# Minibinder design against a BsuPI domain protein

The site poses a problem of mixed chemistry: aromatic and aliphatic side chains lie among charged and polar ones, across both strands and loops. A binder has to cover the greasy parts without stranding polar groups. The target is an intracellular proteinase inhibitor BsuPI domain-containing protein from Actinomycetota, possibly a single domain of it, and the binder has 92 residues. All structures and outcomes here come from computation, not experiment.

Target sequence: MSVKPNPVAVGENLVLNISAANTAKESRKLSFRSSQRYDFWVVDASGDEVWRWSEGRMFAQVLEDVVLESSRKSEFTESWSLIDSKGAPVKAGEYKVFGAVIADELKSEELEIEVGVRAAAQ

Starting binder: SVSREEMIKIAEEVAKRIGGEAVINKDREGNAVLISIFYDKNGIPILRAVFYQDGKVFLVDAHGVAYPFPDEENVVEKFKAKLKELVKEALQ

Computed backbone of the complex, before any changes:
Amino acid sequence: MSVKPNPVAVGENLVLNISAANTAKESRKLSFRSSQRYDFWVVDASGDEVWRWSEGRMFAQVLEDVVLESSRKSEFTESWSLIDSKGAPVKAGEYKVFGAVIADELKSEELEIEVGVRAAAQ
Amino acid sequence: SVSREEMIKIAEEVAKRIGGEAVINKDREGNAVLISIFYDKNGIPILRAVFYQDGKVFLVDAHGVAYPFPDEENVVEKFKAKLKELVKEALQ
């Protein structure tokens, strides 16, 4: 999982990337309970969630298995505009960015990166 | 239904044109319940159609985000439009 830029200024976009890679020789199965493959979310220094990529999006209720052959990966990229779930710019400060590939085999493997948010230039 | 059969035919044709694959999953009675289109079967599907017993259909984009339709007839035109976009992109 990676984020860039870090630190980021209000008015810029934060690019979020997560991947699931099969480094084994055998194929690996990832089981998904809906059409959703991943999520990203951000919490402030108080631990309150200020943004979630999946919020307001709809996902189809369908069970799917993805077979990930040896040396292959699934990679997902999203962008956050530093606007909270209520439509307001976030305040400058320290934040935690979380990401997960929501396969059953990968539940409990949420990834976390600390990110600094700076005030807008000028 | 006739709209499902039409969507399957179009999906298979488009998959062939882009050098990818169309995968159709069926229930125990042989009814198509999921159409998936891939550039590469080891990757994520670039477009899916999900059919429910109540007649609702969801189209699902490459991000996994679903767009619901009240019935199968309303979805065919959107499905064709999305597939036309995929063919255009693949030929570039």
């Amino acid at each position: 999982m990676s984020v860039k830029p870090n630190p980021v200024a209000v008015g810029e976009n934060l690019v979020l990337n997560i991947s699931a890679a099969n480094t084994a020789k055998e194929s690996r199965k990832l089981s998904f309970r809906s059409s959703q493959r991943y999520d990203f979310w951000v919490v402030d220094a108080s631990g309150d969630e200020v943004w979630r990529w999946s919020e307001g999006r709809m996902f189809a209720q369908v069970l799917e298995d993805v077979v990930l052959e040896s040396s292959r990966k699934s990679e997902f990229t999203e962008s956050w505009s530093l606007i909270d779930s209520k439509g307001a710019p976030v305040k400058a400060g320290e934040y935690k960015v979380f990401g997960a590939v929501i396969a059953d085999e990968l539940k409990s493997e949420e990834l976390e990166i600390e990110v600094g948010v700076r005030a807008a230039a000028q | 239904s006739v709209s499902r059969e039409e969507m399957i035919k179009i999906a298979e044709e488009v998959a062939k044109r882009i050098g990818g694959e169309a995968v159709i999953n069926k229930d125990r009675e042989g009814n198509a319940v999921l159409i998936s289109i891939f550039y590469d079967k080891n990757g994520i599907p670039i477009l899916r159609a999900v059919f429910y017993q109540d007649g609702k259909v969801f189209l699902v984009d490459a991000h996994g985000v679903a767009y619901p339709f009240p019935d199968e007839e309303n979805v065919v035109e959107k499905f064709k439009a999305k597939l036309k976009e995929l063919v255009k992109e693949a030929l570039q």

Each round mutates the running best, initially the starting binder. Residues belong to the binder unless marked as the target's.

Round 1. Carrying leucine in place of Val50, isoleucine in place of Gly64 and leucine in place of Val65, the modelled complex appears far less stable than the running best. No reliable pose emerges. Gly64 ordinarily hydrogen-bonds through its backbone to target Ser35, with Val65 against target Trp53 and Arg57, so added bulk may crowd this strand.

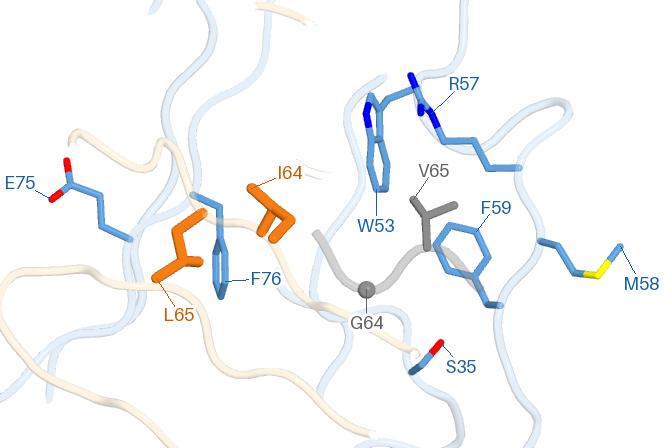
Leu65 and Ile64 laid onto the earlier pose near target Ser35, Trp53 and Arg57, with old side chains gray, new ones orange and target residues blue. Each close-up shows one of several predicted models, with close polar atoms joined by dashes; the description keeps to bonds found in a majority of the models.

Round 2. Putting glutamate in place of Asp40, tyrosine in place of Pro45 and glycine in place of Ala66 is expected to leave binding about as is. The salt bridge from position 40 to target Arg72 disappears, and Tyr45 finds no steady partner. Gly66 loses alanine's packing but keeps the backbone hydrogen bond to target Met58. A new salt bridge from Arg28 to target Asp65 may compensate. The running best stays.

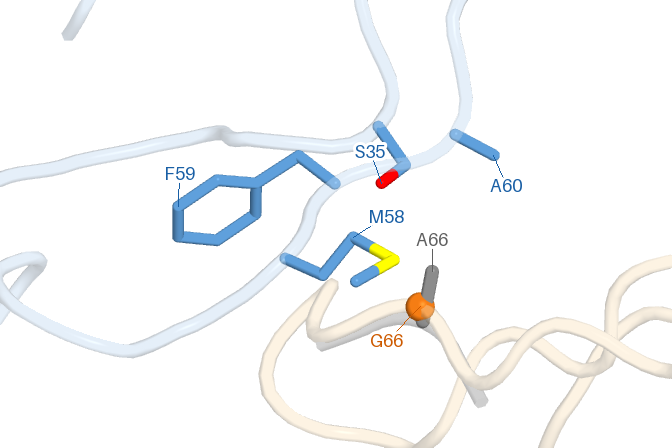
Glycine in place of Ala66, near target Met58, Phe59 and Ala60.

Round 3. Tyrosine in place of Asn42, leucine in place of Val65 and arginine in place of Ala66 leave the predicted hold on the target much looser. The pose becomes uncertain. Ala66 normally nestles against target Met58, Phe59 and Ala60, where a long, charged arginine may fit poorly, though the other mutations could equally be responsible.

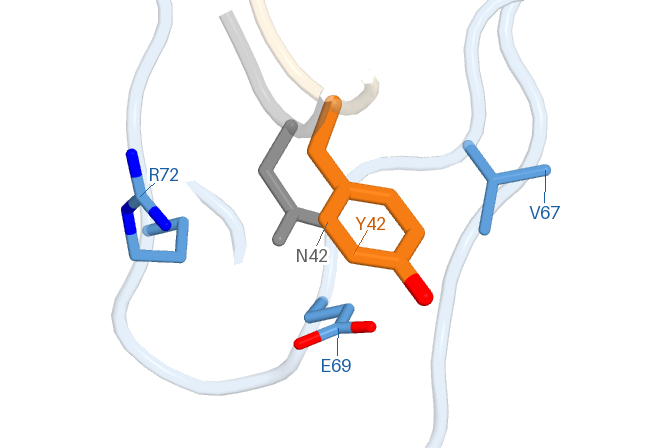
Tyr42 laid onto the earlier pose near target Glu69 and Arg72.

Round 4. With aspartate in place of Asn42, lysine in place of Arg48 and threonine in place of Val65, predicted binding is weaker than for the running best. Asp42 pairs with target Arg72. Lys48 keeps the salt bridge to target Glu64 but loses the packing on target Ser35. Thr65 hydrogen-bonds to target Arg57 and leaves target Trp53. The new polar contacts apparently do not repay the lost packing.

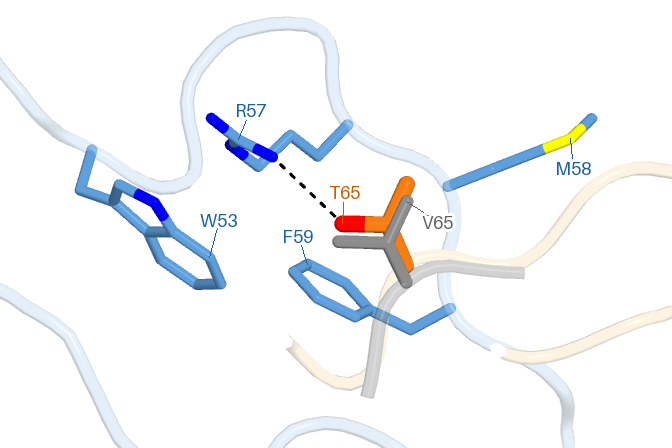
Threonine in place of Val65, near target Trp53 and Arg57.

Round 5. Leucine in place of Phe58, isoleucine in place of Val65 and tyrosine in place of Pro68 bring predicted binding down. Ile65 keeps valine's partners, but Leu58 no longer reaches target Met58 and Tyr68 only grazes it. Uncovering this hydrophobic side chain is a plausible cost.

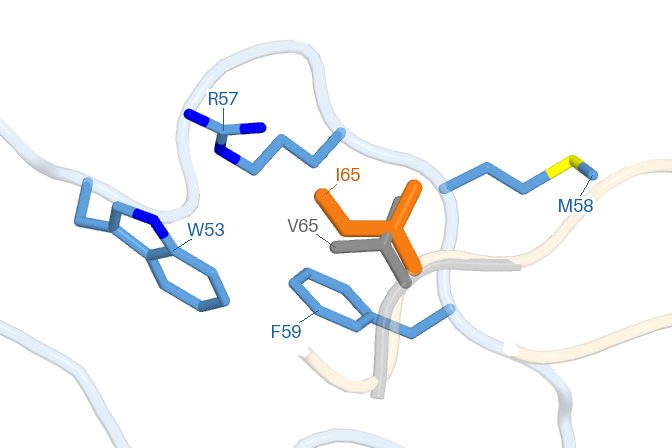
Isoleucine in place of Val65, near target Trp53 and Arg57.

Round 6. Relative to the running best, valine in place of Ile35, glutamate in place of Lys41 and phenylalanine in place of Tyr52 strengthen the predicted association. Positions 35 and 41 make no steady contact before or after. Phe52 gives up tyrosine's hydrogen bond to the backbone of target Gln61 and packs on both Gln61 and Val62, which may suit a nonpolar ring. Arg28 gains a backbone hydrogen bond to target Leu63, while Asp40 loses its salt bridge. All three mutations carry forward.

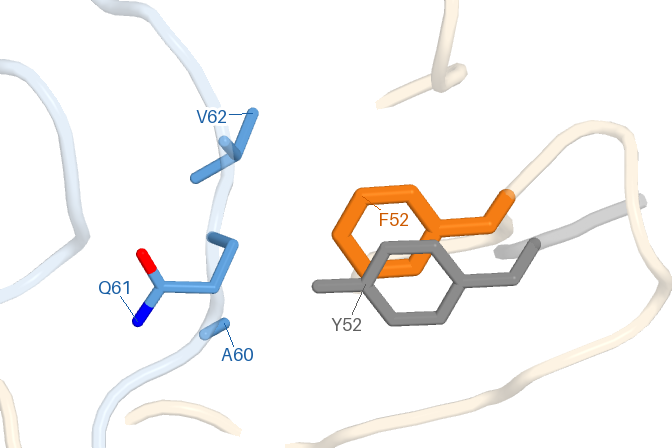
Phenylalanine in place of Tyr52, near target Gln61 and Val62.

Round 7. Carrying glutamate in place of Ala32, asparagine in place of Asp40 and tyrosine in place of Phe52, the modelled complex appears less stable. Glu32 and Asn40 have no steady partners. Tyr52 regains its hydrogen bond but loses target Val62, and the backbone bond to target Leu63 shifts from Arg28 to Lys26. This fits a preference for phenylalanine without isolating it.

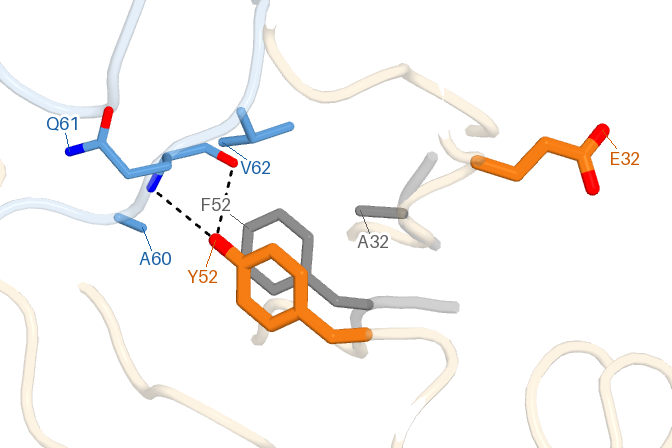
Tyr52 and Glu32, near target Gln61 and Val62.

Round 8. Tyrosine in place of His63, histidine in place of Gly64 and glycine in place of Ala66 are expected to weaken binding sharply. No dependable pose is found. Gly66 is tolerated in round 2, so suspicion falls on bulk at 64 or on removing His63, which hydrogen-bonds to target Tyr38 and Glu78.

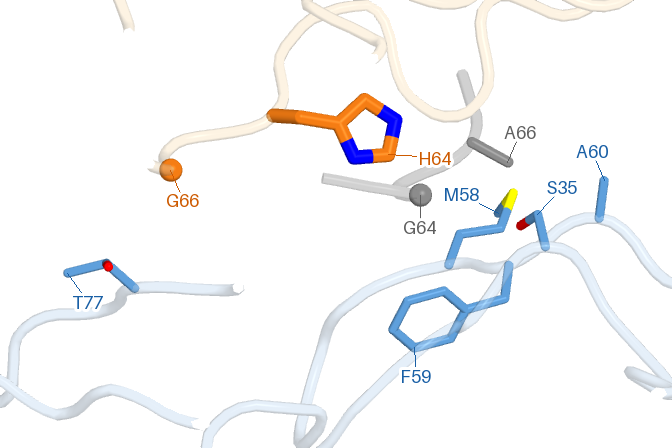
Gly66 and His64 laid onto the earlier pose near target Ser35, Met58 and Phe59.

Round 9. Glutamate in place of Asp27, lysine in place of Glu29 and valine in place of Gly64 leave the predicted hold far looser. Placement is again uncertain. The original loop residues touch target Val62 and Leu63, but the recurring feature is a side chain at 64, where there may be no room.

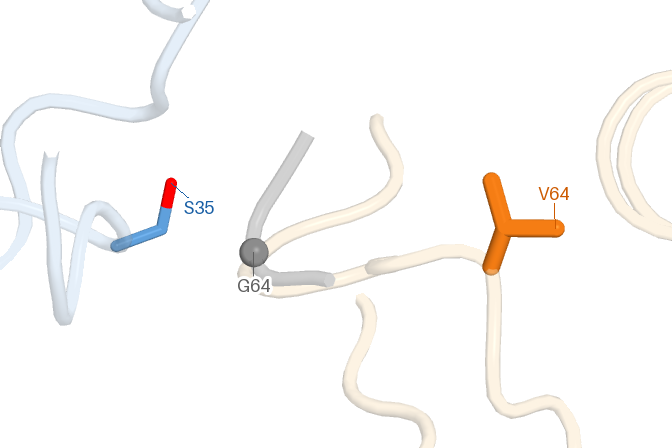
Val64 laid onto the earlier pose near target Ser35.

Round 10. With leucine in place of Arg28, proline in place of Gly43 and phenylalanine in place of Ile44, predicted binding is stronger. Leu28 loses the salt bridge to target Asp65 but keeps the backbone bond to target Leu63. Positions 43 and 44 previously lack steady contacts. Now Pro43 rests on target Leu68, and Phe44 lies against target Phe32, Arg37, Val66, Ser74 and Phe76, a largely hydrophobic patch that plausibly rewards an aromatic ring. Asn42 also gains a hydrogen bond to target Ser74. This variant becomes the running best.

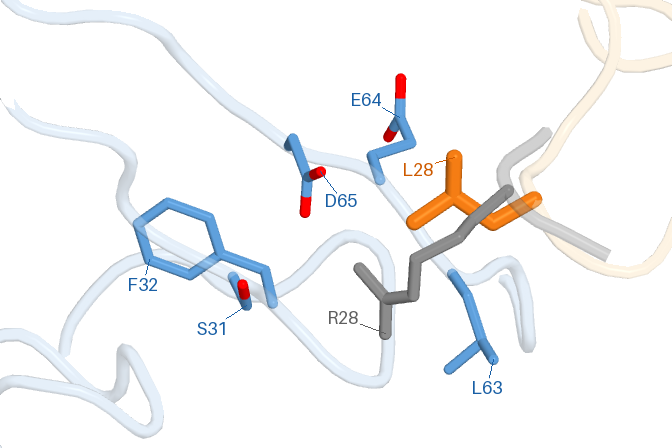
Leucine in place of Arg28, near target Leu63, Glu64 and Asp65.

Round 11. Tyrosine in place of Phe52, leucine in place of Val60 and lysine in place of Gly64 send predicted binding steeply down. The binder has no trustworthy pose. Val60 and Gly64 both ordinarily meet target Ser35, so enlarging them may obstruct that close approach.

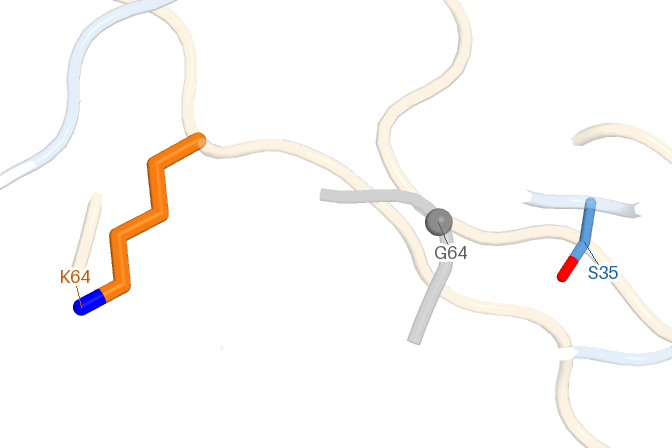
Lys64 laid onto the earlier pose near target Ser35.

Round 12. Tyrosine in place of Phe44, leucine in place of Phe58 and serine in place of Val60 greatly weaken the predicted association. Tyr44 keeps the ring's partners and hydrogen-bonds to target Ser74, while Asn42 loses its own bond there. Leu58 trades target Met58 for Ala60. Ser60 only brushes target Ser35, and Arg48 lets go of it, so thinner packing may explain the drop.

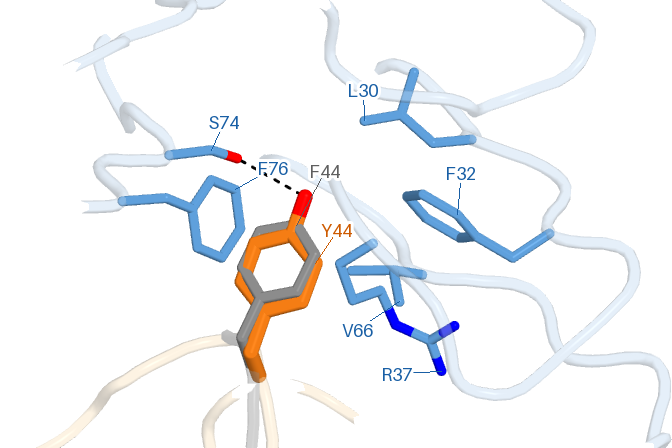
Tyrosine in place of Phe44, near target Phe32, Val66, Ser74 and Phe76.

Round 13. Carrying tyrosine in place of Asp27, tyrosine in place of Phe44 and isoleucine in place of Val65, the modelled complex appears less stable. Tyr44 and Ile65 preserve the earlier packing. However, Tyr27 leaves target Val62 and Leu28 loses its backbone bond to target Leu63, suggesting that this loop has been dislodged.

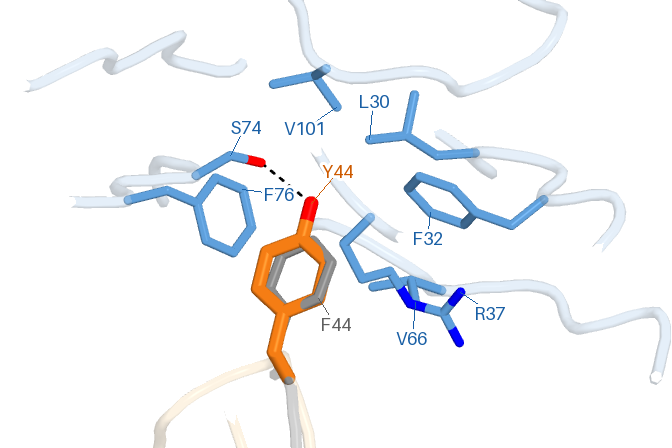
Tyrosine in place of Phe44, near target Phe32, Ser74 and Phe76.

Round 14. Alanine in place of Val50, valine in place of Gly64 and tyrosine in place of Pro68 are expected to weaken binding greatly. No credible pose results. Val50 has little contact to lose, so the likelier causes are crowding at 64 or the loss of Pro68 against target Met58.

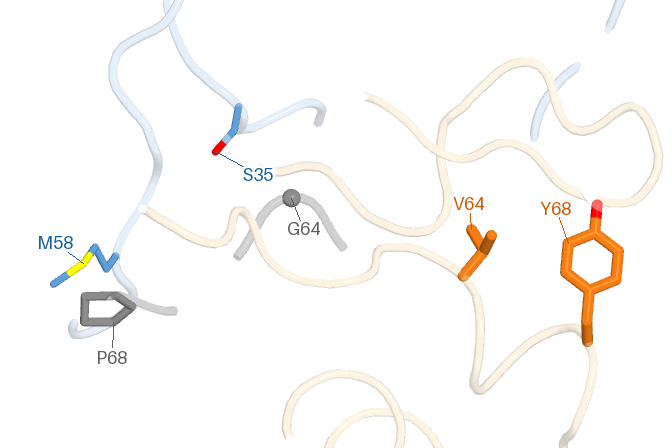
Val64 and Tyr68 laid onto the earlier pose near target Ser35 and Met58.

Round 15. Arginine in place of Leu28, aspartate in place of Glu29 and methionine in place of Arg48 leave the predicted hold about as it was. Arg28 keeps the backbone bond and restores the salt bridge to target Asp65, and Asp29 still touches target Leu63. Met48 loses its salt bridge to target Glu64 but also removes a positive charge near target Arg37, effects that may cancel. The result hints that round 10 owes more to positions 43 and 44. The running best stays.

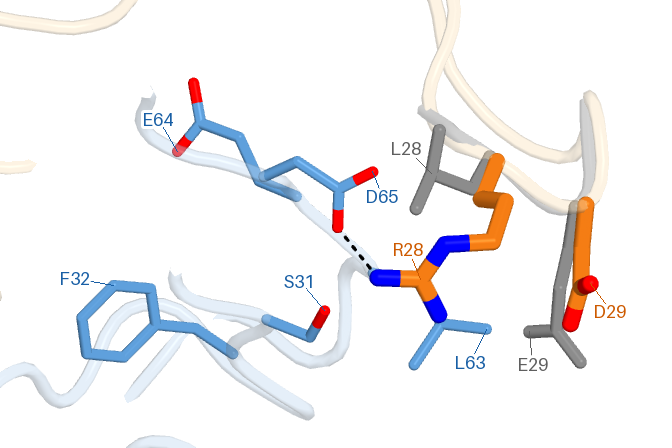
Arg28 and Asp29, near target Leu63, Glu64 and Asp65.

Round 16. With phenylalanine in place of Leu34, leucine in place of Arg48 and methionine in place of Ala66, predicted binding is much weaker. Met66 keeps alanine's contacts. Phe34 moves from target Glu64 to Val62, Leu48 hardly reaches either, and Asp27 and Leu28 lose their hold on target Val62 and Leu63. As in round 13, release of that loop may be costly.

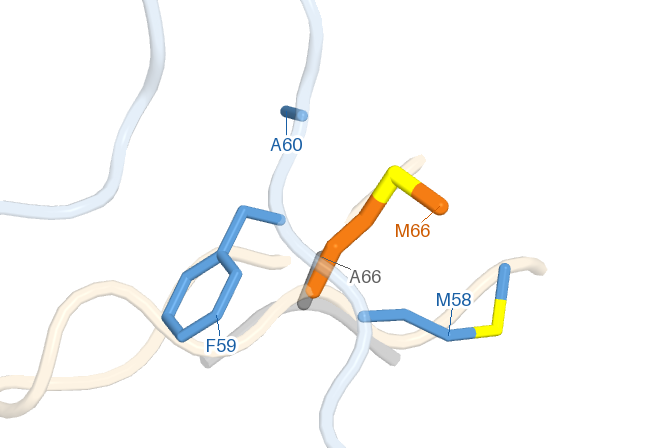
Methionine in place of Ala66, near target Met58, Phe59 and Ala60.

Round 17. Aspartate in place of Asn42, histidine in place of Pro43 and leucine in place of Phe52 take predicted binding far down. Asp42 loses the bond to target Ser74, although His43 adds one to the backbone of target Val67. Leu52 leaves target Gln61 and scarcely meets Val62. Losing the ring's packing or proline's rigidity could outweigh the new bond.

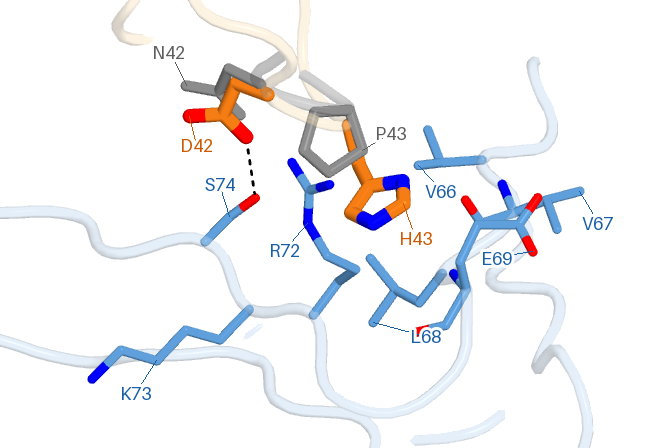
His43 and Asp42, near target Val67, Leu68, Arg72 and Ser74.

Round 18. Phenylalanine in place of Glu29, glutamate in place of Pro43 and tyrosine in place of Phe44 markedly weaken the predicted association. Phe29 still touches target Leu63. Glu43 trades target Leu68 for a salt bridge with Arg72, and Tyr44 loses target Phe32, Arg37 and Phe76. Since Tyr44 keeps those partners alongside Pro43 in earlier rounds, proline may help seat the ring.

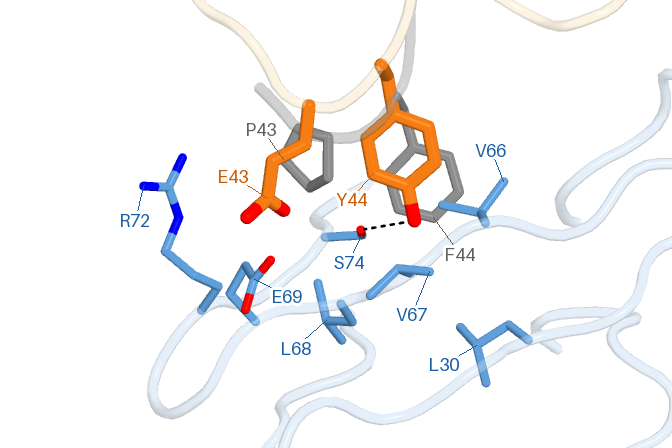
Tyr44 and Glu43, near target Val66, Leu68, Arg72 and Ser74.

Round 19. Carrying aspartate in place of Glu29, aspartate in place of Asn42 and methionine in place of Arg48, the modelled complex appears about as stable as the running best. Asp29 and Asp42 preserve the contacts with target Leu63 and Ser74. Met48 touches the target only lightly, again suggesting that arginine's salt bridge is dispensable. The running best stays.

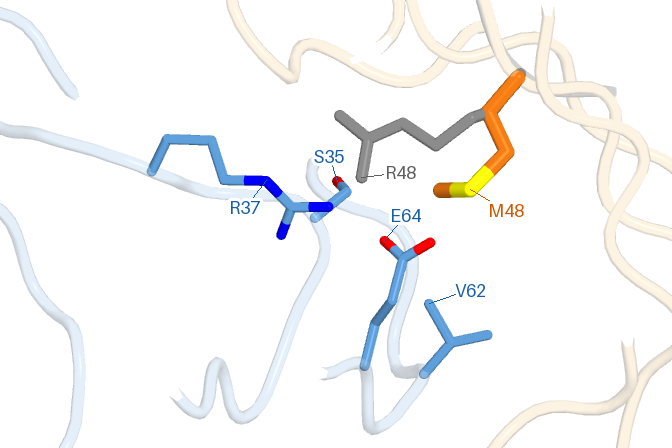
Methionine in place of Arg48, near target Ser35, Arg37 and Glu64.

The best design overall is that of round 10, which also carries the round 6 mutations. It is predicted to bind far better than the starting binder, with a confidently modelled interface.

Final binder: SVSREEMIKIAEEVAKRIGGEAVINKDLEGNAVLVSIFYDENPFPILRAVFFQDGKVFLVDAHGVAYPFPDEENVVEKFKAKLKELVKEALQ

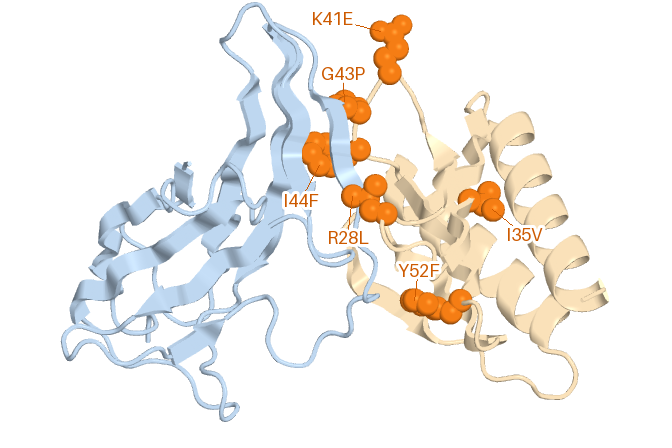
The final complex, with the target pale blue, the binder pale orange and side chains that differ from the start as orange spheres.

No mutation is tested alone, so advice on single positions is inference. The predictions favor nonpolar packing: Phe44 on the patch around target Phe32, Val66 and Phe76, supported by Pro43; Phe52 on target Gln61 and Val62; and Phe58 and Pro68 on target Met58. They also favor keeping the backbone hydrogen bonds from position 28 to target Leu63, Gly64 to target Ser35, and position 66 to target Met58. His63, with its hydrogen bonds, and the compact valines at 60 and 65 are best retained.

There is latitude for leucine or arginine at 28, either acidic residue at 29, asparagine or aspartate at 42, and arginine or methionine at 48. The predictions disfavor any side chain at 64, tyrosine at 44 or 52, smaller replacements for the interface phenylalanines, and trading packing for an extra salt bridge or hydrogen bond.